User: How does a binder cover a greasy patch ringed by charged side chains? That is the problem at this site on NADH dehydrogenase [ubiquinone] 1 alpha subcomplex assembly factor 3, from Alphaproteobacteria.

The target sequence: MSLDITPQVPASRQIVRAYGDGGFNISGVQHEGSVFVFLEETRAWSGEITLDALEPVIHLINKPEILIIGCGSTFELPDEALRAALKAHGIALEWMDTAAACRTYNVLALEERSVAAALVAVV

The starting minibinder, of 78 residues: MSKKEIAKELAKKDANDIFEKHIAPDIDGDYELEVDIDDNGVATINFKTKDKGDFRDMLSLLKLLLELDFKRFLKALQ

The predicted pose of the binder on its target:
Amino acid sequence: MSLDITPQVPASRQIVRAYGDGGFNISGVQHEGSVFVFLEETRAWSGEITLDALEPVIHLINKPEILIIGCGSTFELPDEALRAALKAHGIALEWMDTAAACRTYNVLALEERSVAAALVAVV
Amino acid sequence: MSKKEIAKELAKKDANDIFEKHIAPDIDGDYELEVDIDDNGVATINFKTKDKGDFRDMLSLLKLLLELDFKRFLKALQ
């Protein structure tokens, strides 16, 4: 008898495996450009960090409690008006560079937390 | 034990478990970690290591999780 000690997550769980060269490898699938990464699917995104461009996150039936924004190759100051607007929709914003965002999202997704990521592509 | 104390202990346990699973393997050498959360739901993370790596993103994550889990556990116990 063999015991399975591998963590139990759905096979469809979206995990960022690589980033760079203008895209992302999400659970073995290569995506060009910026993306929204939800727990069970990945969608194309313009990379524009505005409330209007984040509408696909805000109007999910199962909205995330946490949105991780990877804002590019270097840290930029967060837009506090955006943070307040997301908070009004019940979404806690975490703002960081794209590399940190990929790691942070993966930890939360593997722990089966209510999270999504909006990742600006880097080269 | 009060509902608040139970919620704090559950949230602290989960934060320590996440640290051991996802952060501790990347630390070269020994470390000290203390997590706490007060009655107002404000978390404190004290982390000490000789490792010169940057753990700020993961420690911010731990603080966020501790605060969210405390709120969630407290609500579930009411």

Reply: The binder's second helix lies across target Ile66, Thr104, Val107 and Leu108, while its first helix meets target Glu111. All structures and binding effects here come from computation, not experiment. Each design is compared with the parent, the best one so far.

User: What does Ile23Asp do? This first-helix isoleucine has no lasting contact with the target.

Reply: The design is predicted to bind far worse. No reliable bound arrangement emerges, and lost contacts cannot explain that. Perhaps isoleucine supports the binder's own fold, which a charge would disturb.

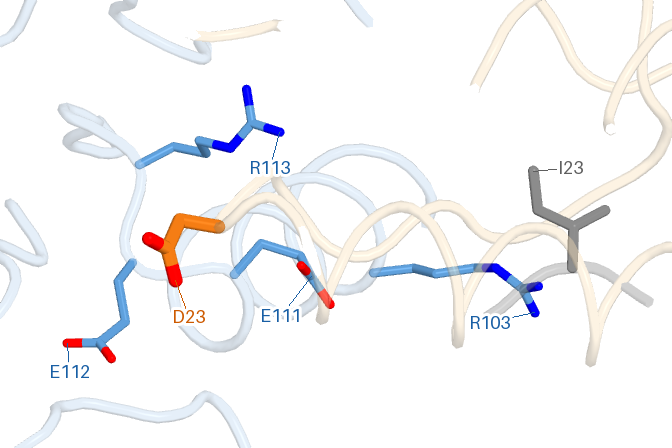
Ile23Asp overlaid on the parent's pose near target Arg103, Glu111 and Arg113, with the old side chain gray, the new orange and target residues blue. These views use one predicted model apiece and draw its polar contacts as dashes; only those that persist from model to model count as bonds in the text.

User: And Asp57Pro, in the second helix? The aspartate rests against target Ala100.

Reply: This is a better predicted binder and becomes the parent. Proline keeps that contact and adds target Met96, while binder Leu64 gains target Ala92 and binder Leu61 loses target Val107. A nonpolar ring probably suits this greasy spot better than a carboxylate.

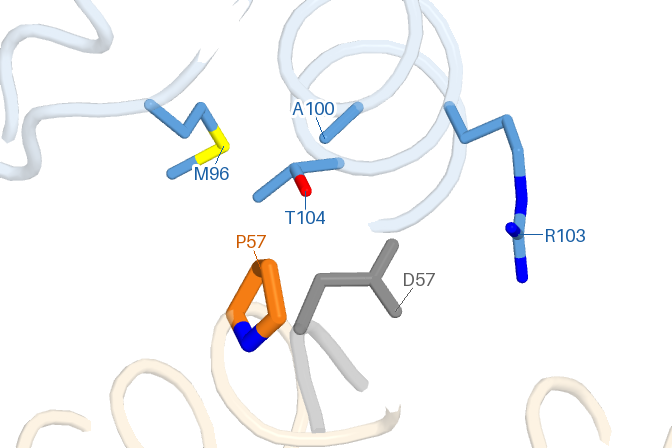
Asp57Pro beside target Met96 and Ala100.

User: What about Lys21His/Met58Gln? The lysine forms a salt bridge with target Glu111, and the methionine lies on target Thr104 and Val107.

Reply: Predicted binding is much worse, with no dependable placement of the binder. Losing the charge pair or making a greasy contact polar could each be responsible.

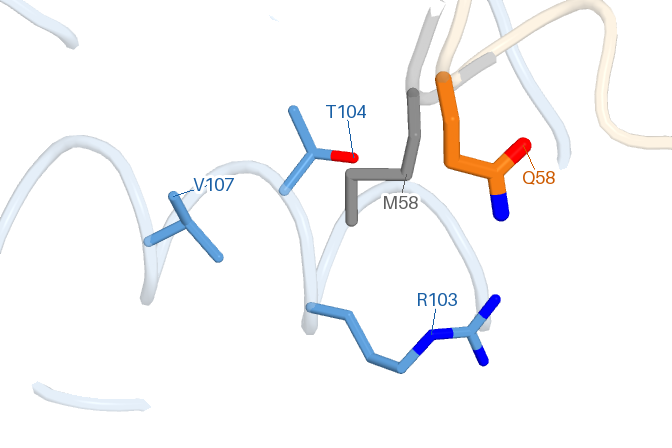
Met58Gln near target Arg103, Thr104 and Val107.

User: Binder Leu61 sits against target Thr104 and Leu108. How does Leu61Tyr fare?

Reply: It is a far poorer predicted binder. No convincing complex forms, plausibly because the aromatic ring is too large for the middle of the interface.

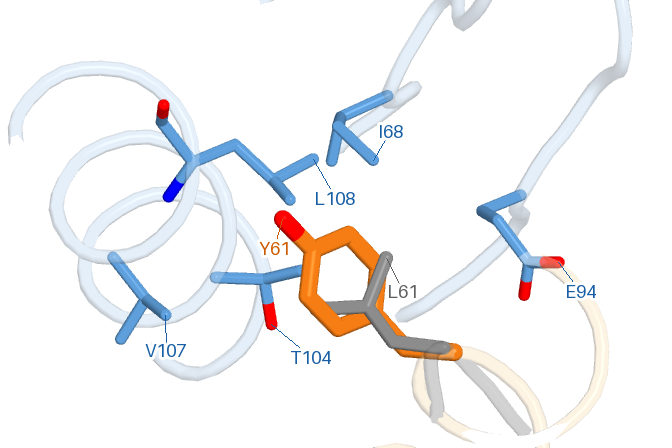
Leu61Tyr overlaid on the parent's pose among target Ile68, Glu94, Thr104 and Leu108.

User: And Leu64Glu, where the leucine touches target Ile66, Ala92 and Glu94?

Reply: That design is predicted to bind much worse, and its position on the target is uncertain. The new carboxylate would probably repel target Glu94 and be partly shielded from water by nonpolar neighbours.

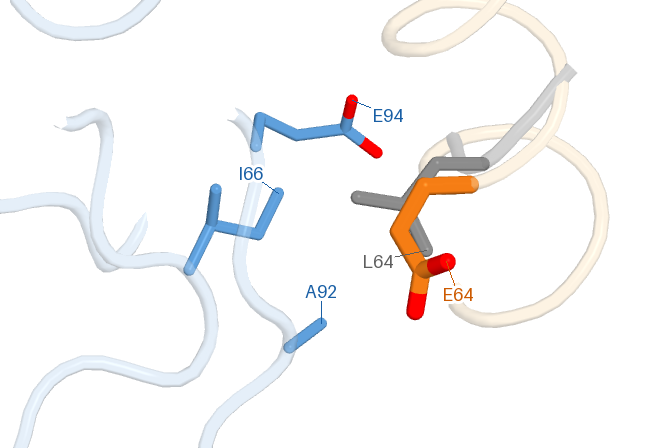
Leu64Glu by target Ile66, Ala92 and Glu94.

User: Binder Asp26 pairs with target Arg103. What happens with Asp26Phe?

Reply: The result is a poorer predicted binder. Phenylalanine finds no stable partner on the target, so the salt bridge seems to be lost with nothing in return.

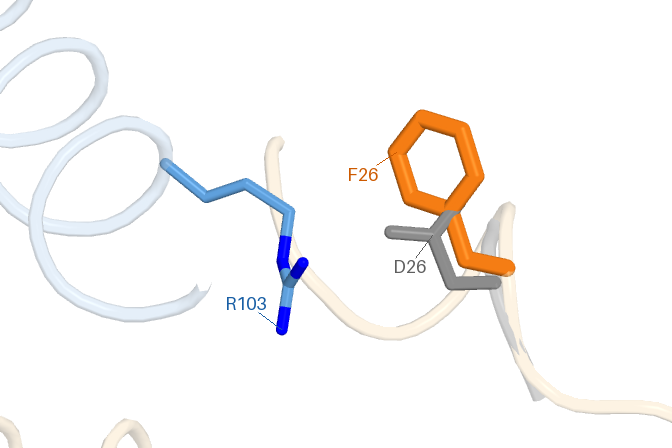
Asp26Phe near target Arg103.

User: What of Leu61Tyr/Leu65Ala? Both leucines touch target Leu108, and the first also meets target Thr104.

Reply: The pair is predicted to bind far worse, with no trustworthy pose. The tyrosine does that alone, so alanine offers no rescue, and its own effect is hidden.

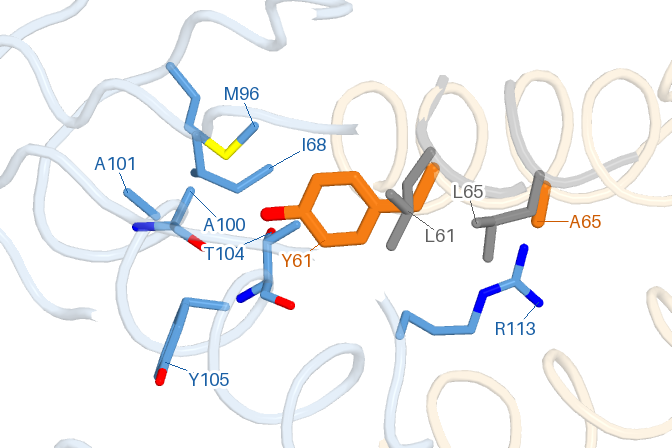
Leu61Tyr/Leu65Ala overlaid on the parent's pose near target Ile68, Met96, Thr104 and Arg113.

User: Binder Ser60 hydrogen-bonds to target Glu94. How about Ser60His?

Reply: It is predicted to bind worse. Histidine only grazes that glutamate. Binder Pro57, Met58 and Leu64 lose contacts while binder Leu61 and Leu65 gain others, suggesting that the ring shifts the helix as well as breaking the hydrogen bond.

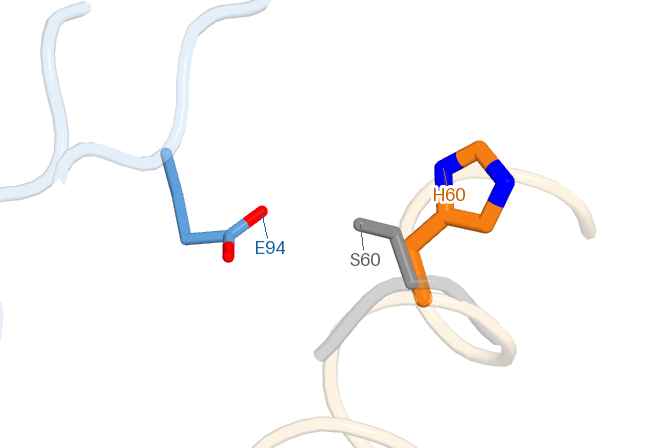
Ser60His beside target Glu94.

User: What does Leu61Val do to the leucine facing target Thr104 and Leu108?

Reply: It gives a far better predicted binder, which becomes the parent, with Asp57Pro retained. Valine keeps both contacts and adds target Glu94, and binder Leu65 now reaches target Arg113. The shorter side chain probably lets the helix settle closer, which also fits the tyrosine result.

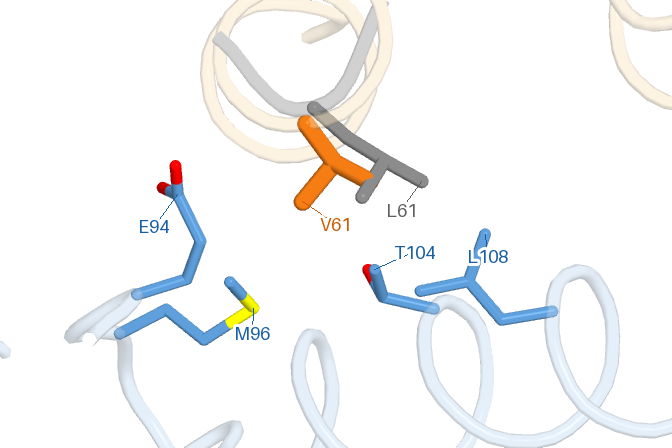
Leu61Val among target Glu94, Met96, Thr104 and Leu108.

User: And Leu64Ser? That leucine still lies against target Ile66, Ala92 and Glu94.

Reply: Predicted binding is about the same, so the parent stays. Serine hydrogen-bonds to target Glu94, and binder Leu65 picks up target Ile66, which may offset the lost packing. Glutamate's problem here is therefore probably its charge more than its polarity.

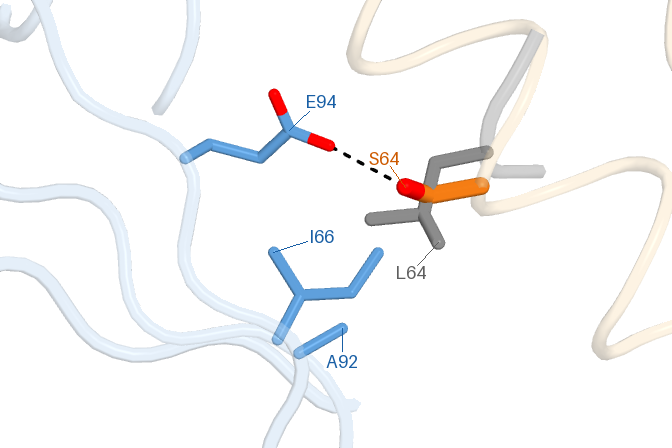
Leu64Ser by target Ile66, Ala92 and Glu94.

User: How does Ile18Arg/Pro57Lys do? The isoleucine touches target Glu111, and the proline touches target Met96 and Ala100.

Reply: This design is predicted to bind much worse and has no credible docked arrangement. Lysine returns a charge to a nonpolar spot, a plausible cause, but the arginine may also contribute.

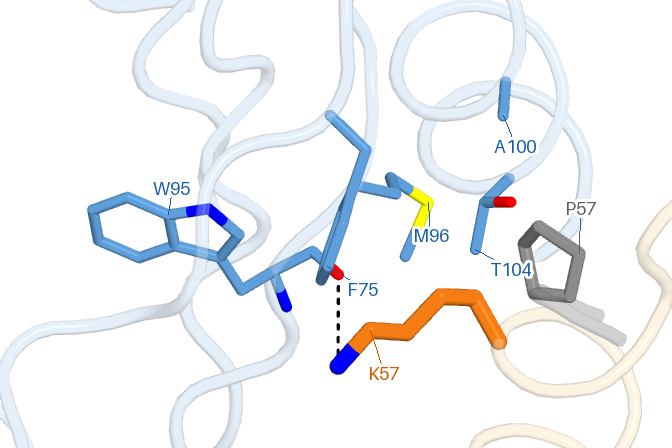
Pro57Lys near target Phe75, Trp95, Met96 and Ala100.

User: What about Lys3Ile/Val61Leu? The lysine has no regular target partner, while the valine meets target Glu94, Thr104 and Leu108.

Reply: It is a much poorer predicted binder. Isoleucine likewise finds no partner, leucine misses target Glu94, and binder Leu65 loses target Arg113. This reverses the gains of Leu61Val, so position 61 is the likely cause.

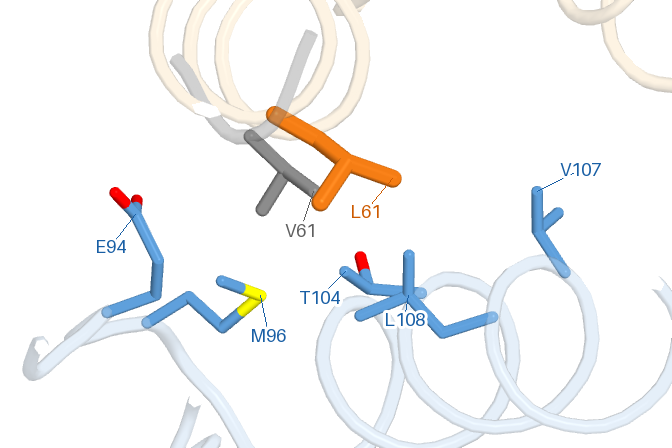
Val61Leu among target Glu94, Thr104 and Leu108.

User: And Met58Trp/Leu65Trp? The methionine covers target Thr104 and Val107, and the leucine covers target Leu108 and Arg113.

Reply: Together they are predicted to bind far worse. Both rings keep those contacts, with binder Trp58 adding target Arg103 and binder Trp65 adding target Glu111. Binder Asp14 gains a salt bridge to target Arg113, while binder Arg72 loses one to target Glu65. Either ring might strain the fit.

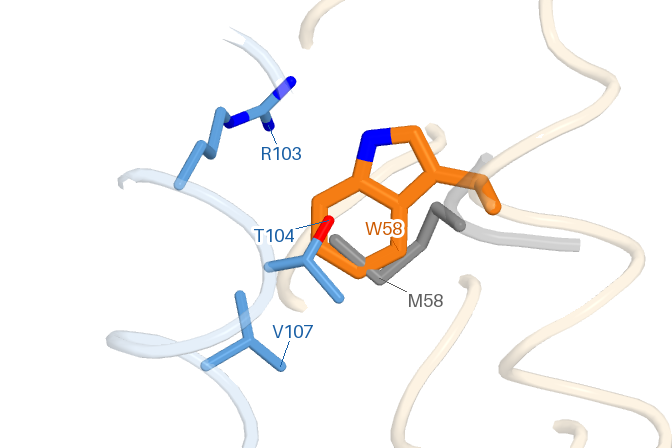
Met58Trp against target Arg103, Thr104 and Val107.

User: What does Leu65Trp do alone, at the same contact with target Leu108 and Arg113?

Reply: It too is a far poorer predicted binder, so this swap could account for the pair's result. Tryptophan keeps both neighbours and adds target Glu111. The contacts alone do not explain the drop, but the ring may be too bulky.

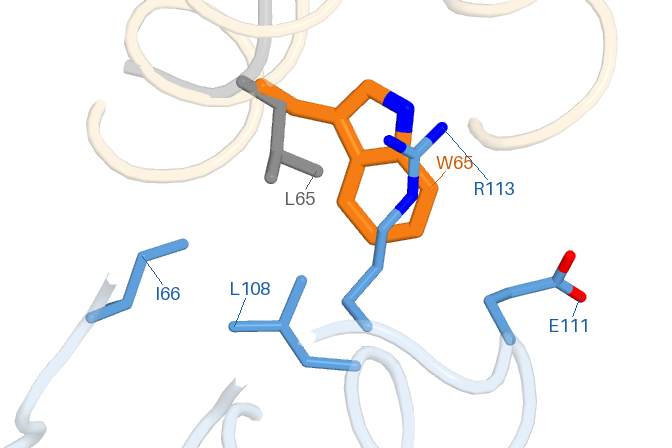
Leu65Trp near target Leu108, Glu111 and Arg113.

User: And Leu65Gly, which removes the side chain touching target Leu108 and Arg113?

Reply: Binding is predicted to be far worse, with no well-defined complex. Glycine gives up the packing and may loosen the helix. Taken with tryptophan, it suggests that this position needs a medium-sized nonpolar group.

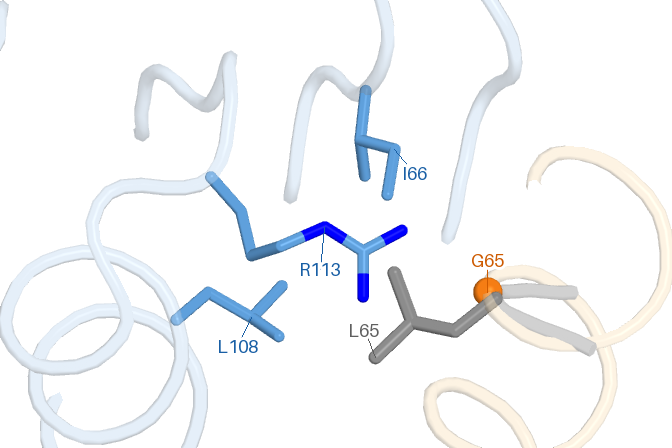
Leu65Gly near target Ile66, Leu108 and Arg113.

User: In the first helix, binder Asp14 just brushes target Arg113, and binder Asp17 has no persistent target contact. What comes of Asp14Glu/Asp17Arg?

Reply: The design is predicted to bind better and becomes the parent. Arginine forms a salt bridge with target Glu111, although the new glutamate lies near that same negative charge. The bridge plausibly outweighs the repulsion, but neither swap is seen alone.

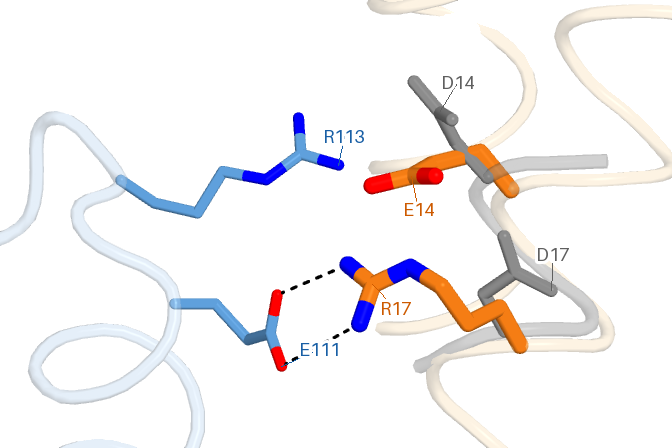
Asp14Glu/Asp17Arg beside target Glu111 and Arg113.

User: How about Arg72Pro? The arginine pairs with target Glu65 but sits near the positive target Arg113.

Reply: That makes a poorer predicted binder. Proline has no steady hold on the target, binder Ile18 loses target Glu111, and binder His22 loses its backbone hydrogen bond with target Arg103. The missing salt bridge and a distorted helix are both possible causes.

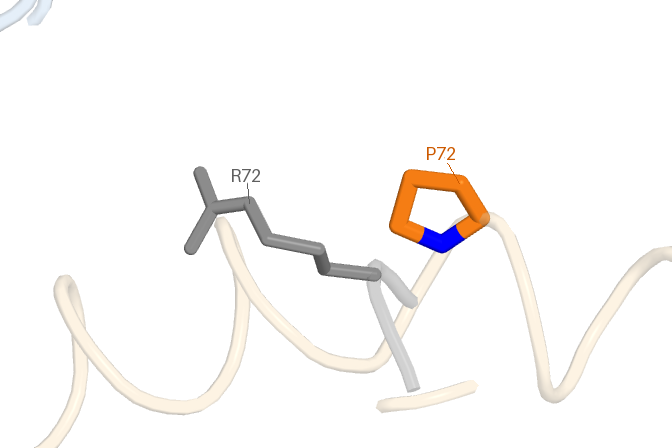
Arg72Pro with the parent overlaid on the new pose, and no target residue near enough to draw.

User: And Glu14Thr/Leu68Phe? The glutamate is close to target Glu111, and the leucine touches target Ile66.

Reply: Predicted binding is essentially unchanged, and the parent stays. Threonine removes the like-charge pairing and skims target Arg113, while phenylalanine keeps target Ile66. Both swaps may be neutral, or their effects may cancel.

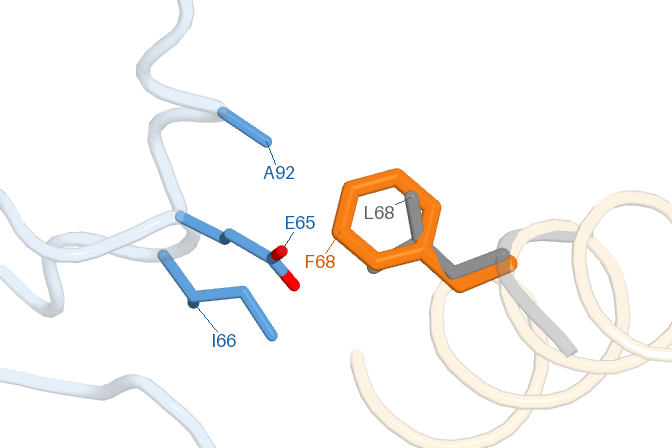
Leu68Phe near target Glu65, Ile66 and Ala92.

User: Which design is best overall?

Reply: The one carrying Asp14Glu/Asp17Arg/Asp57Pro/Leu61Val. It is predicted to bind far better than the start, with a confidently modelled interface.

Its sequence: MSKKEIAKELAKKEANRIFEKHIAPDIDGDYELEVDIDDNGVATINFKTKDKGDFRPMLSVLKLLLELDFKRFLKALQ

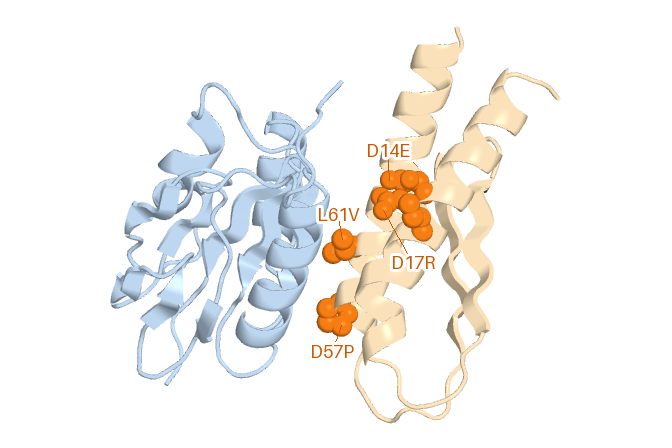
The whole final complex, with the target pale blue, the binder pale orange and side chains that differ from the start as orange spheres.

User: What does this target want from a binder?

Reply: The predictions favor a closely fitted nonpolar face on the binder's second helix: proline at 57 against target Met96 and Ala100, compact valine at 61 against target Thr104 and Leu108, and leucine at 65 against target Leu108 and Arg113. Binder Met58 and Leu68 extend that face, though no swap isolates either, and position 64 accepts leucine or serine.

Around it, they favor complementary polar partners: binder Asp26 for target Arg103, binder Ser60 for target Glu94, binder Arg72 for target Glu65, and probably binder Arg17 and Lys21 for target Glu111.

On the binder, they argue against large aromatics at 61 or 65, glycine at 65, acids at 23 or 64, phenylalanine at 26, histidine at 60, proline at 72 and probably any charge at 57.